Engineer: A valine on a helix of ribosome-binding factor A, from Candidatus Colwellbacteria, sits beside an open strand edge, and our 92-residue minibinder covers both.

The target is MNHRELRMESLITEELGQLLVRDLDLEVGVLATISYVDVSSDLSRAEVGISVIPSDRSDEIMKVLVKEQGEFQHKLNRKLNIKPMPRIEFKYDSGLEHAANIERLLK

The starting binder is ELEDAVKILLELFEKRGYLVVIQRDPVNGIQYLIEFQRVGDKVIFKIAPADGESTSKFGSEEEEDDEEAIRKVIEAVASDNVEFDDGNIIFR

Folding the sequences together gives this model.
């Protein structure tokens, strides 16, 4: 376990949550989550797990996040002013759907 | 439905002991930043409105039941039942 990775993950989660609540415009009835942030051991990349409820709105939300990933990266860089600053990458986290699908396939 | 959302959020939270949720209040239109954090046998949740520049800091509470913590907050936002009083969260 690397304490620098854990601290970086926490800082990114906190600041990214604040940016998303301001800039990711959700319709009523849609929830977006940060379920994890995994920073690589060399601190060069940060995978950000995103879930969307209901799941049929996930493609729409993920397209917006990926399209605006550079702008979110820019805002993070300015707020945290950390060197090196990991390059963030949004990934869809299916959660329950993924686990259930794996179980069915393994049969 | 609210119960389906709560179940999904609980599964996500229990994997890592941490979860951030963004949810819009249907009445006032405010998006809330919600954080759940595992601390020992308890969950601490924090909630703040998107316009935090002019409001108080995060409201936070402790709860022993993970599902109840998630339901309480998510339901309160969905029902326009979240208020802040001197840094405390008030659920109606």
């Amino acid at each position: 376990m690397n304490h620098r990775e854990l601290r970086m993950e926490s800082l990114i989660t906190e600041e990214l949550g604040q940016l998303l609540v301001r800039d990711l415009d959700l319709e009523v009835g849609v929830l977006a989550t940060i379920s994890y942030v995994d920073v690589s051991s060399d601190l060069s990349r940060a995978e950000v797990g995103i879930s969307v409820i209901p799941s049929d709105r996930s493609d729409e939300i993920m397209k917006v996040l990926v399209k605006e990933q550079g702008e979110f990266q820019h805002k993070l860089n300015r707020k945290l002013n950390i060197k090196p600053m990991p390059r963030i990458e949004f990934k869809y986290d299916s959660g329950l759907e993924h686990a259930a699908n794996i179980e069915r396939l393994l049969k | 439905e609210l119960e389906d959302a709560v179940k999904i959020l609980l599964e996500l939270f229990e994997k890592r002991g941490y979860l951030v949720v963004i949810q819009r209040d249907p009445v006032n239109g405010i998006q809330y930043l919600i954080e759940f954090q595992r601390v020992g046998d308890k969950v601490i949740f924090k909630i703040a409105p998107a316009d935090g520049e002019s409001t108080s800091k995060f409201g936070s509470e402790e709860e022993e039941d993970d599902e109840e913590a998630i339901r309480k907050v998510i339901e309160a936002v969905a029902s326009d039942n979240v208020e802040f009083d001197d840094g405390n969260i008030i659920f109606r």

Analyst: That is target V21, which meets binder I22, L33 and A50. The binder's first strand pairs with the backbone of target A32 and I34, and its first helix lies against target I53. All structures and changes in binding here are predictions, not measurements.

Engineer: The first trial is Y18R+L19I, on that first strand. Binder Y18 rests on target T13, and binder L19 on target S35. What happens?

Analyst: The pair is computed to be favorable and becomes the incumbent, the design that further edits build on. R18 still touches target T13 and hydrogen-bonds to target S10, while I19 meets target T33. Binder R16 also switches its salt bridge from target D38 to D93. Either edit could be responsible.

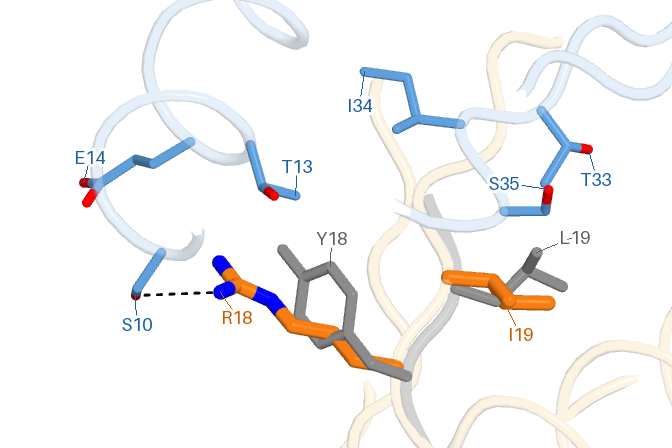
Y18R+L19I near target S10, T13, T33 and S35, with old side chains gray, new ones orange and target residues blue. Only one of the repeated predictions is pictured each time, with dashes for its possible hydrogen bonds; a bond that most other predictions lack is treated as absent in the text.

Engineer: What about E11I+I22F+I74V? Binder E11 has no stable contact, I22 sits against target L20, V21 and L26, and binder I74, on the second helix, touches target L31.

Analyst: It is computed to be neutral, so the incumbent stays. F22 trades target L26 for G17, A32 and I34 side-chain contacts. I11 reaches target A99, but V74 only grazes target L31. The hydrophobic patch seems to have room for a phenyl ring.

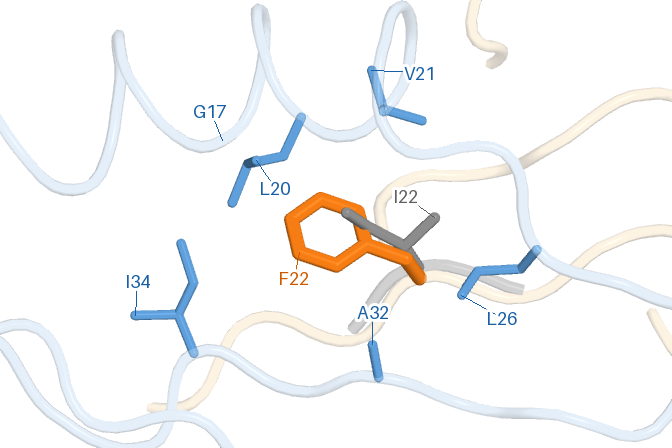
I22F among target G17, L20, V21, L26, A32 and I34.

Engineer: Take A5V+R16G+R24F. On the first helix, A5 touches target I53, and R16 meets target S35, Y36 and D93. On the strand, R24 pairs with target D25, hydrogen-bonds to the target L26 backbone and touches target V28.

Analyst: This is computed to be strongly unfavorable. V5 keeps its contact, but G16 has none, and F24 merely leans on target L26 and V28. Two salt bridges go at once, and glycine tends to weaken helices, so several causes are plausible.

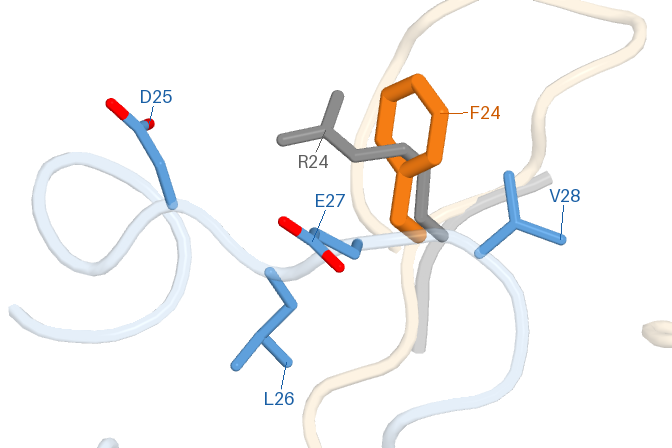
R24F beside target D25, L26 and V28.

Engineer: And R16I+I19S+V21Y? Besides that same arginine, it replaces binder I19, on target T33, and binder V21, on target L31 and T33.

Analyst: The set is computed to be strongly unfavorable. The binder shifts, putting I16 against target E9 and S10, while S19 hardly reaches the target. Y21 keeps the old contacts, but the backbone bond to target I34 is lost, and binder I8 and L9 leave target I53. That disrupted fit probably explains the cost.

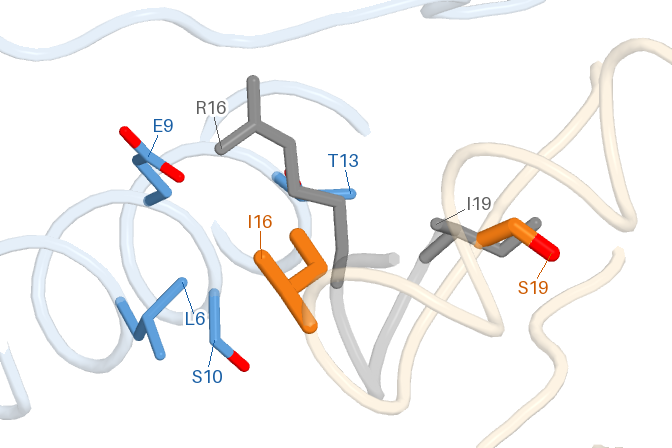
R16I+I19S near target E9, S10 and T13, with the old binder laid onto the new pose.

Engineer: How does R18F+V20T fare? R18 contacts target S10 and T13, and V20 makes the backbone bond to target I34.

Analyst: It is computed to be unfavorable. T20 keeps that bond and F18 stays on target T13, but the bond to target S10 goes, and binder I19 and V21 come off target T33. The strand may sit less snugly, through either edit.

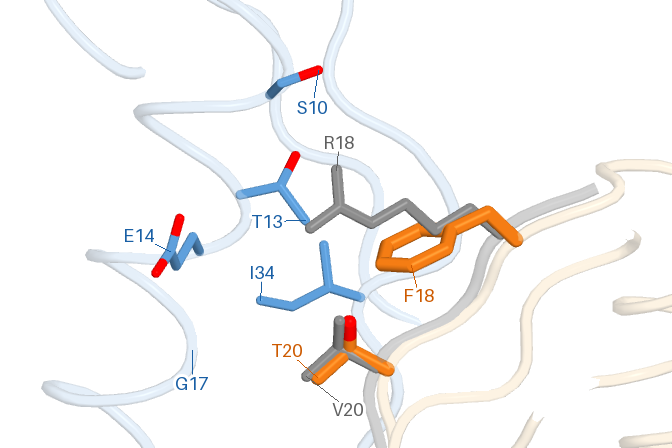
R18F+V20T with target S10, T13 and I34.

Engineer: Consider A5K+R16K+E53W. A5 lies on target I53, R16 bridges to target D93, and E53, in a binder loop, just brushes target R22.

Analyst: Predicted binding is essentially unchanged. K16 only skims the arginine's partners, but K5 adds target L31 and a bond to the target G29 backbone, and W53 meets target Q18. These gains may offset a loss, or keeping the positive charge may suffice.

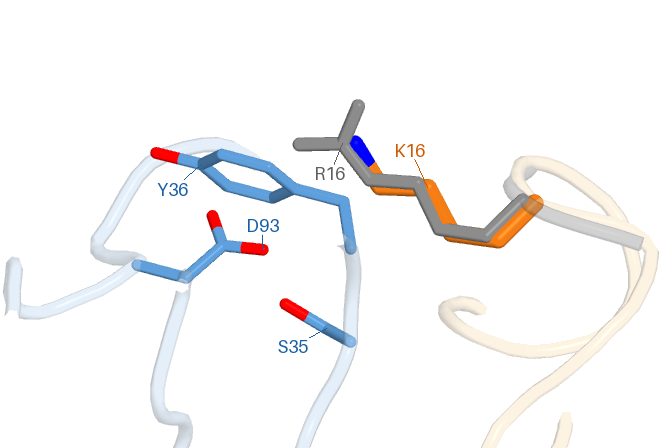
R16K beside target S35, Y36 and D93.

Engineer: What of V20G+I22Y+R24Y? These strand residues bond to the backbone of target I34, A32 and L26, respectively.

Analyst: Together they are computed to be strongly unfavorable. The binder cannot be placed reliably, so there are no new contacts to read. Glycine may loosen the strand, and Y22 may push a hydroxyl into a hydrophobic patch.

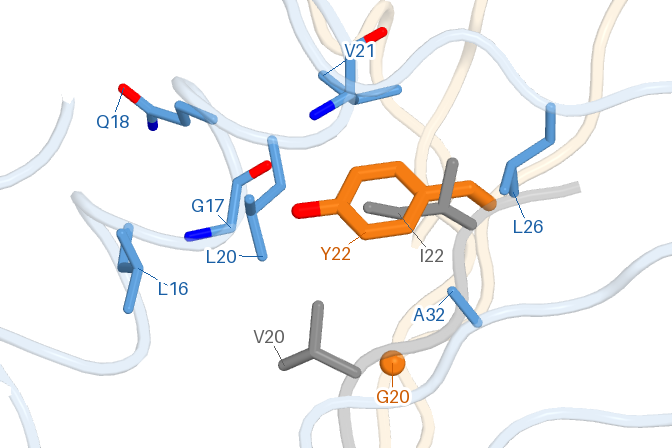
V20G+I22Y laid onto the earlier design's pose, near target L20, V21, L26 and A32.

Engineer: Then I19V+V21L+Q31F. Binder I19 and V21 share target T33, and Q31, on the second strand, hydrogen-bonds to the backbone of target V21, L24 and L26.

Analyst: This too is computed to be strongly unfavorable, with no trustworthy bound arrangement. Phenylalanine cannot make glutamine's side-chain hydrogen bonds, which is one likely cause, though the other edits may contribute.

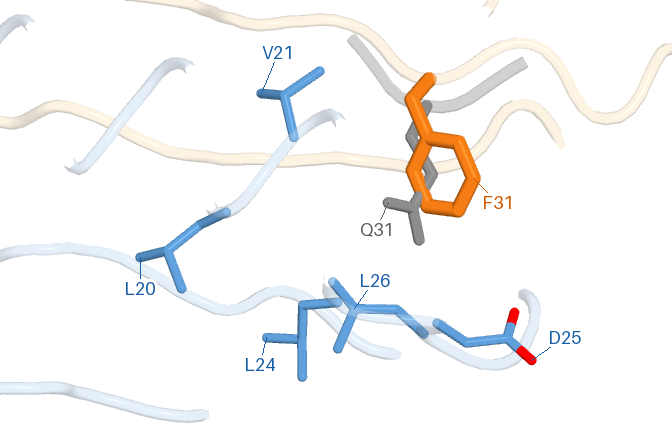
Q31F near target V21, L24 and L26.

Engineer: And R18H+D51L? R18 touches target S10 and T13, while binder loop residue D51 has no regular partner.

Analyst: The pair is computed to be neutral. H18 stays on target T13 without bonding to target S10, and L51 finds no partner either. That suggests the serine bond is dispensable.

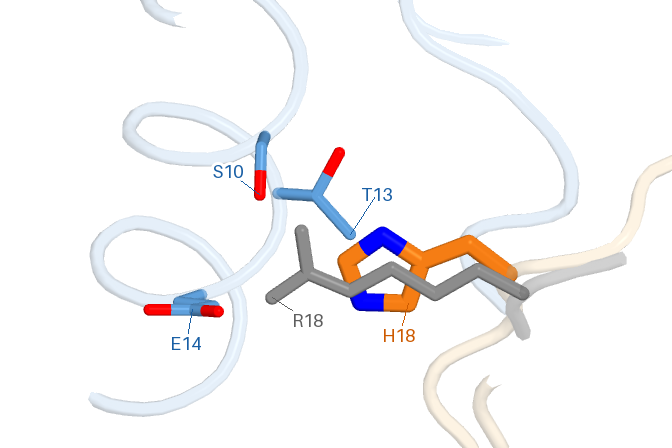
R18H beside target S10, T13 and E14.

Engineer: On the first helix, what does L9F+L12H do? L9 touches target I53, and L12 touches target T33 and L96.

Analyst: It is computed to be strongly unfavorable. F9 spreads across target L31, T33 and I53, and H12 moves to target S35. Binder R16 swaps target D93 for D38, and binder I74 loses target L31. Added bulk and polarity under the helix may displace its neighbors.

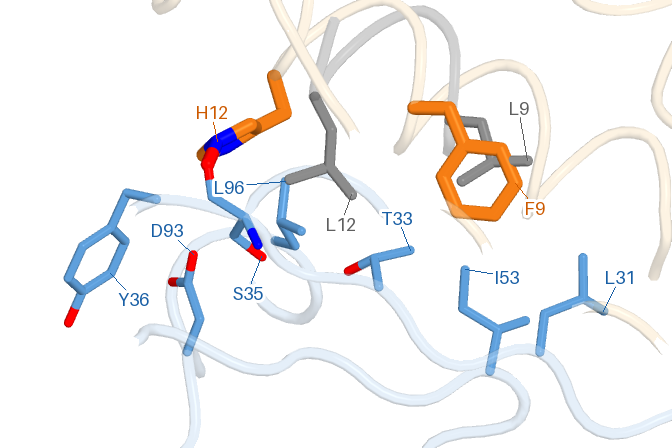
L9F+L12H among target L31, T33, S35, I53 and L96.

Engineer: How about E11M+I22V? E11 has no lasting contact, and I22 occupies the patch of target L20, V21 and L26.

Analyst: The computed effect is neutral. V22 keeps those contacts and the backbone bond, while M11 reaches target A99 and E103 without evident benefit. A smaller hydrophobic side chain appears adequate at position 22.

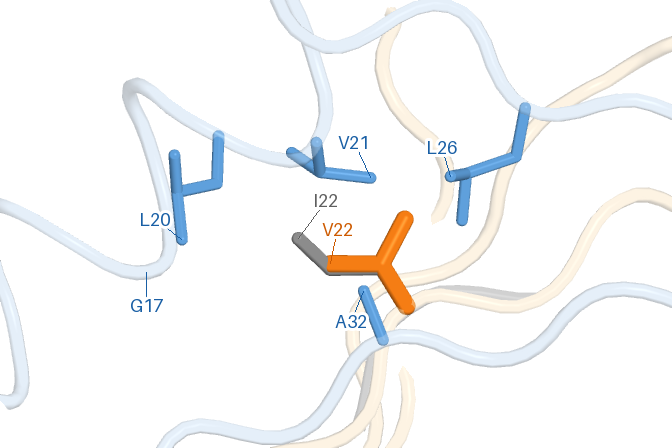
I22V against target L20, V21, L26 and A32.

Engineer: Next is E11D+R16L+A50L. E11 is free, R16 meets target S35, Y36 and D93, and binder loop residue A50 touches target V21 and makes a backbone hydrogen bond to target R22.

Analyst: This combination is computed to be strongly unfavorable. D11 stays free and L50 lies against target V21 and R22, but L16 retains only target S35. Losing the salt bridge is a likely cause, since every uncharged replacement at 16 comes with a large predicted loss, though always alongside other edits.

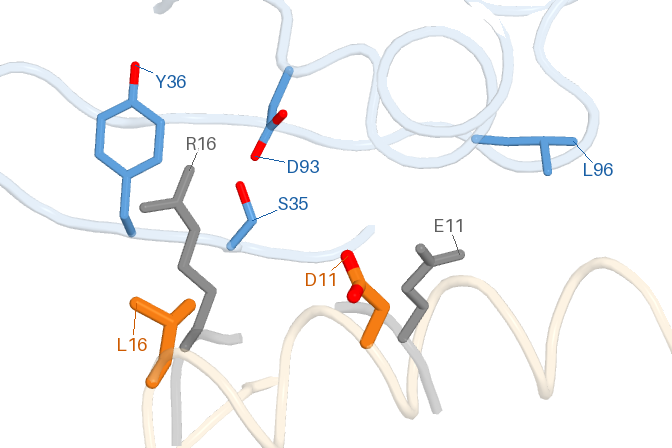
E11D+R16L near target S35, Y36, D93 and L96.

Engineer: What about I8V+R16K+R18Y? Binder I8 rests on target I53, and the two arginines reach target D93 and S10.

Analyst: It is computed to be unfavorable. V8 touches target I53 and L96, K16 makes only faint contact, and Y18 keeps just target T13. Weakening both polar contacts together may cost more than weakening either one.

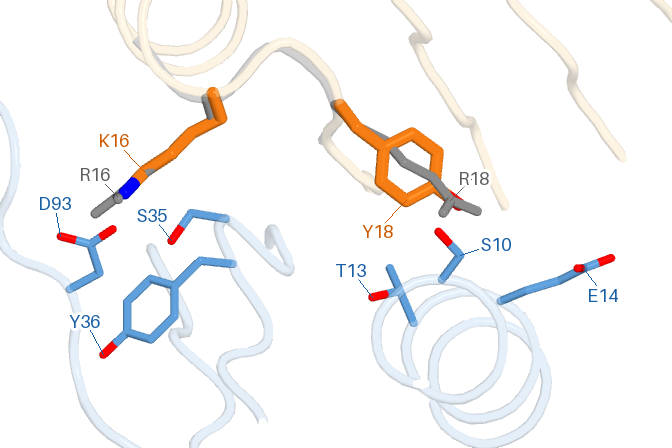
R16K+R18Y with target S10, T13, Y36 and D93.

Engineer: And I22W+Q31H+L33V? All three surround target V21, with I22 in the hydrophobic patch, Q31 bonding to backbone, and L33 also covering target G17 and Q18.

Analyst: The trio is computed to be strongly unfavorable, and the binder's placement becomes uncertain. Tryptophan may be too large, or the shorter H31 and V33 may fall short of their partners, but no contacts are available to decide.

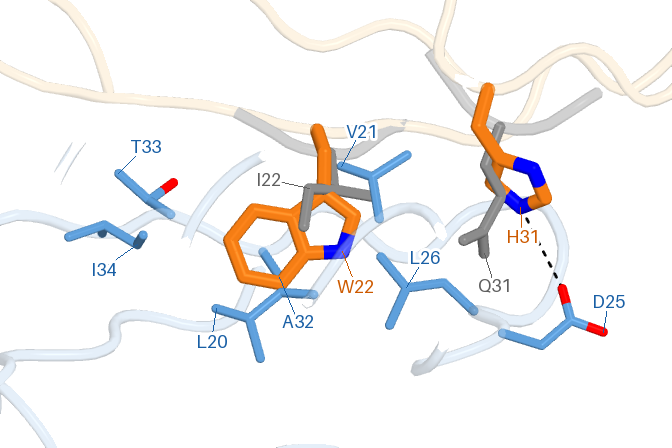
I22W+Q31H near target L20, V21, L26 and A32.

Engineer: Take Q31R+A50L+N81R. Q31 bonds to the backbone of target V21, L24 and L26, A50 meets target V21 and R22, and binder loop residue N81 has no stable contact.

Analyst: This is computed to be favorable, and all three edits enter the incumbent. R31 bonds to the backbone of target V21, R22 and L24 and lies against the valine, while L50 covers target V21 and R22. R81 stays free, and binder R24 loses its salt bridge. Arginine plausibly suits the exposed carbonyls at the target helix's end, with leucine burying more surface, but neither is tested alone.

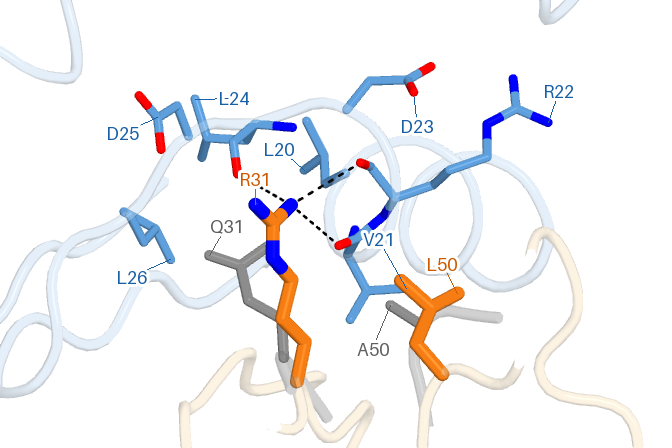
Q31R+A50L around target V21, R22, L24 and L26.

Engineer: From that incumbent, what does K7R+Q23M do? K7, on the first helix, has no steady partner, and Q23, on the strand, touches target L31.

Analyst: It is computed to be neutral. R7 remains free and M23 touches the same leucine, so the greasier side chain apparently adds little.

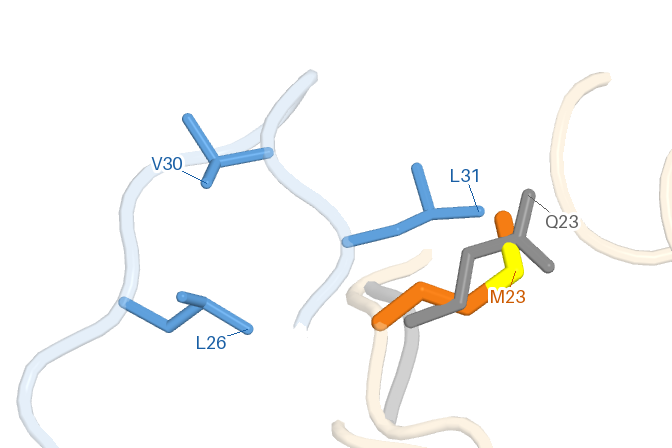
Q23M beside target L26, V30 and L31.

Engineer: And E1S+N28K+T55V, all in binder loops? Only T55 comes near the target, grazing its Q18 and V21.

Analyst: Predicted binding stays level. V55 just brushes target V21 and the others make no stable contact, so these positions are probably too peripheral to matter much.

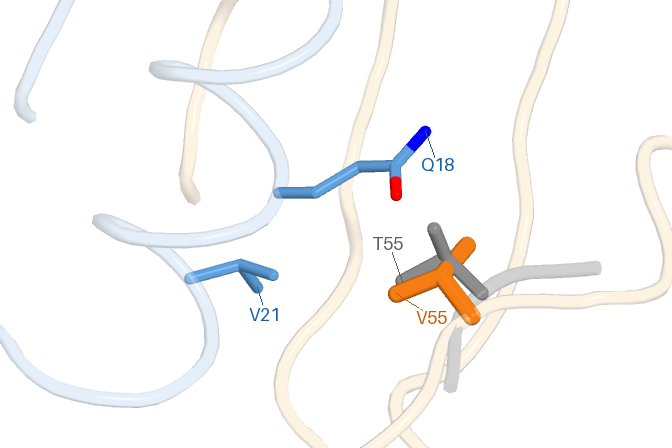
T55V near target Q18 and V21.

Engineer: What about L9N+R18M+R31K? L9 touches target T33 and I53, R18 touches target S10 and T13, and R31 holds the end of the target helix.

Analyst: The set is computed to be neutral. N9 hydrogen-bonds to target T33, M18 keeps target T13, and K31 still bonds to the backbone of target V21 and L24. Each seems to preserve enough of its predecessor's role.

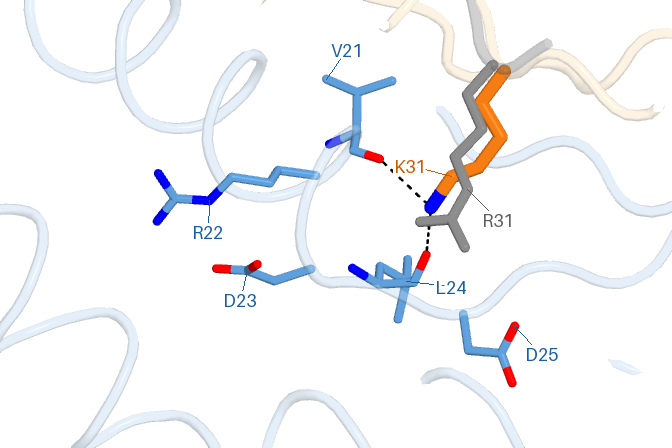
R31K beside target V21, R22 and L24.

Engineer: Which design comes out best overall?

Analyst: The one carrying Y18R+L19I+Q31R+A50L+N81R, which is computed to be favorable against the start and has a confidently modelled interface.

Its sequence is ELEDAVKILLELFEKRGRIVVIQRDPVNGIRYLIEFQRVGDKVIFKIAPLDGESTSKFGSEEEEDDEEAIRKVIEAVASDRVEFDDGNIIFR

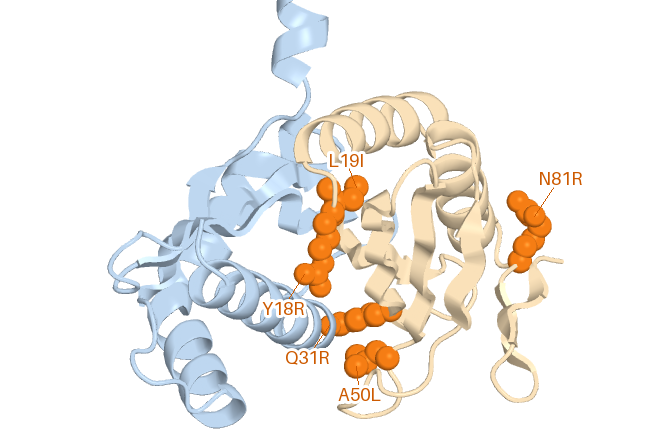
The whole final complex, with the target pale blue, the binder pale orange and side chains that differ from the start as orange spheres.

Engineer: So what does this target want from a binder?

Analyst: The predictions favor a strand whose positions 20 and 22 pair with the backbone of target I34 and A32, with branched hydrophobic residues at 19 and 21 over target T33. Around target V21, they favor isoleucine, valine or phenylalanine at binder 22, leucines at 33 and 50, and a long hydrogen-bond donor, arginine or lysine, at 31. On the binder's first helix, they favor aliphatic contact with target I53 and a positive charge at 16, preferably arginine, facing target D93. Binder 18 accepts arginine, histidine or methionine over target T13.

They argue against uncharged residues at 16, phenylalanine or tyrosine at 18, glycine in the pairing strand, tyrosine or tryptophan at 22, rings at 31, and rings at 9 and 12 together. Each of those warnings comes from combined edits, so it marks a likely risk without isolating the cause.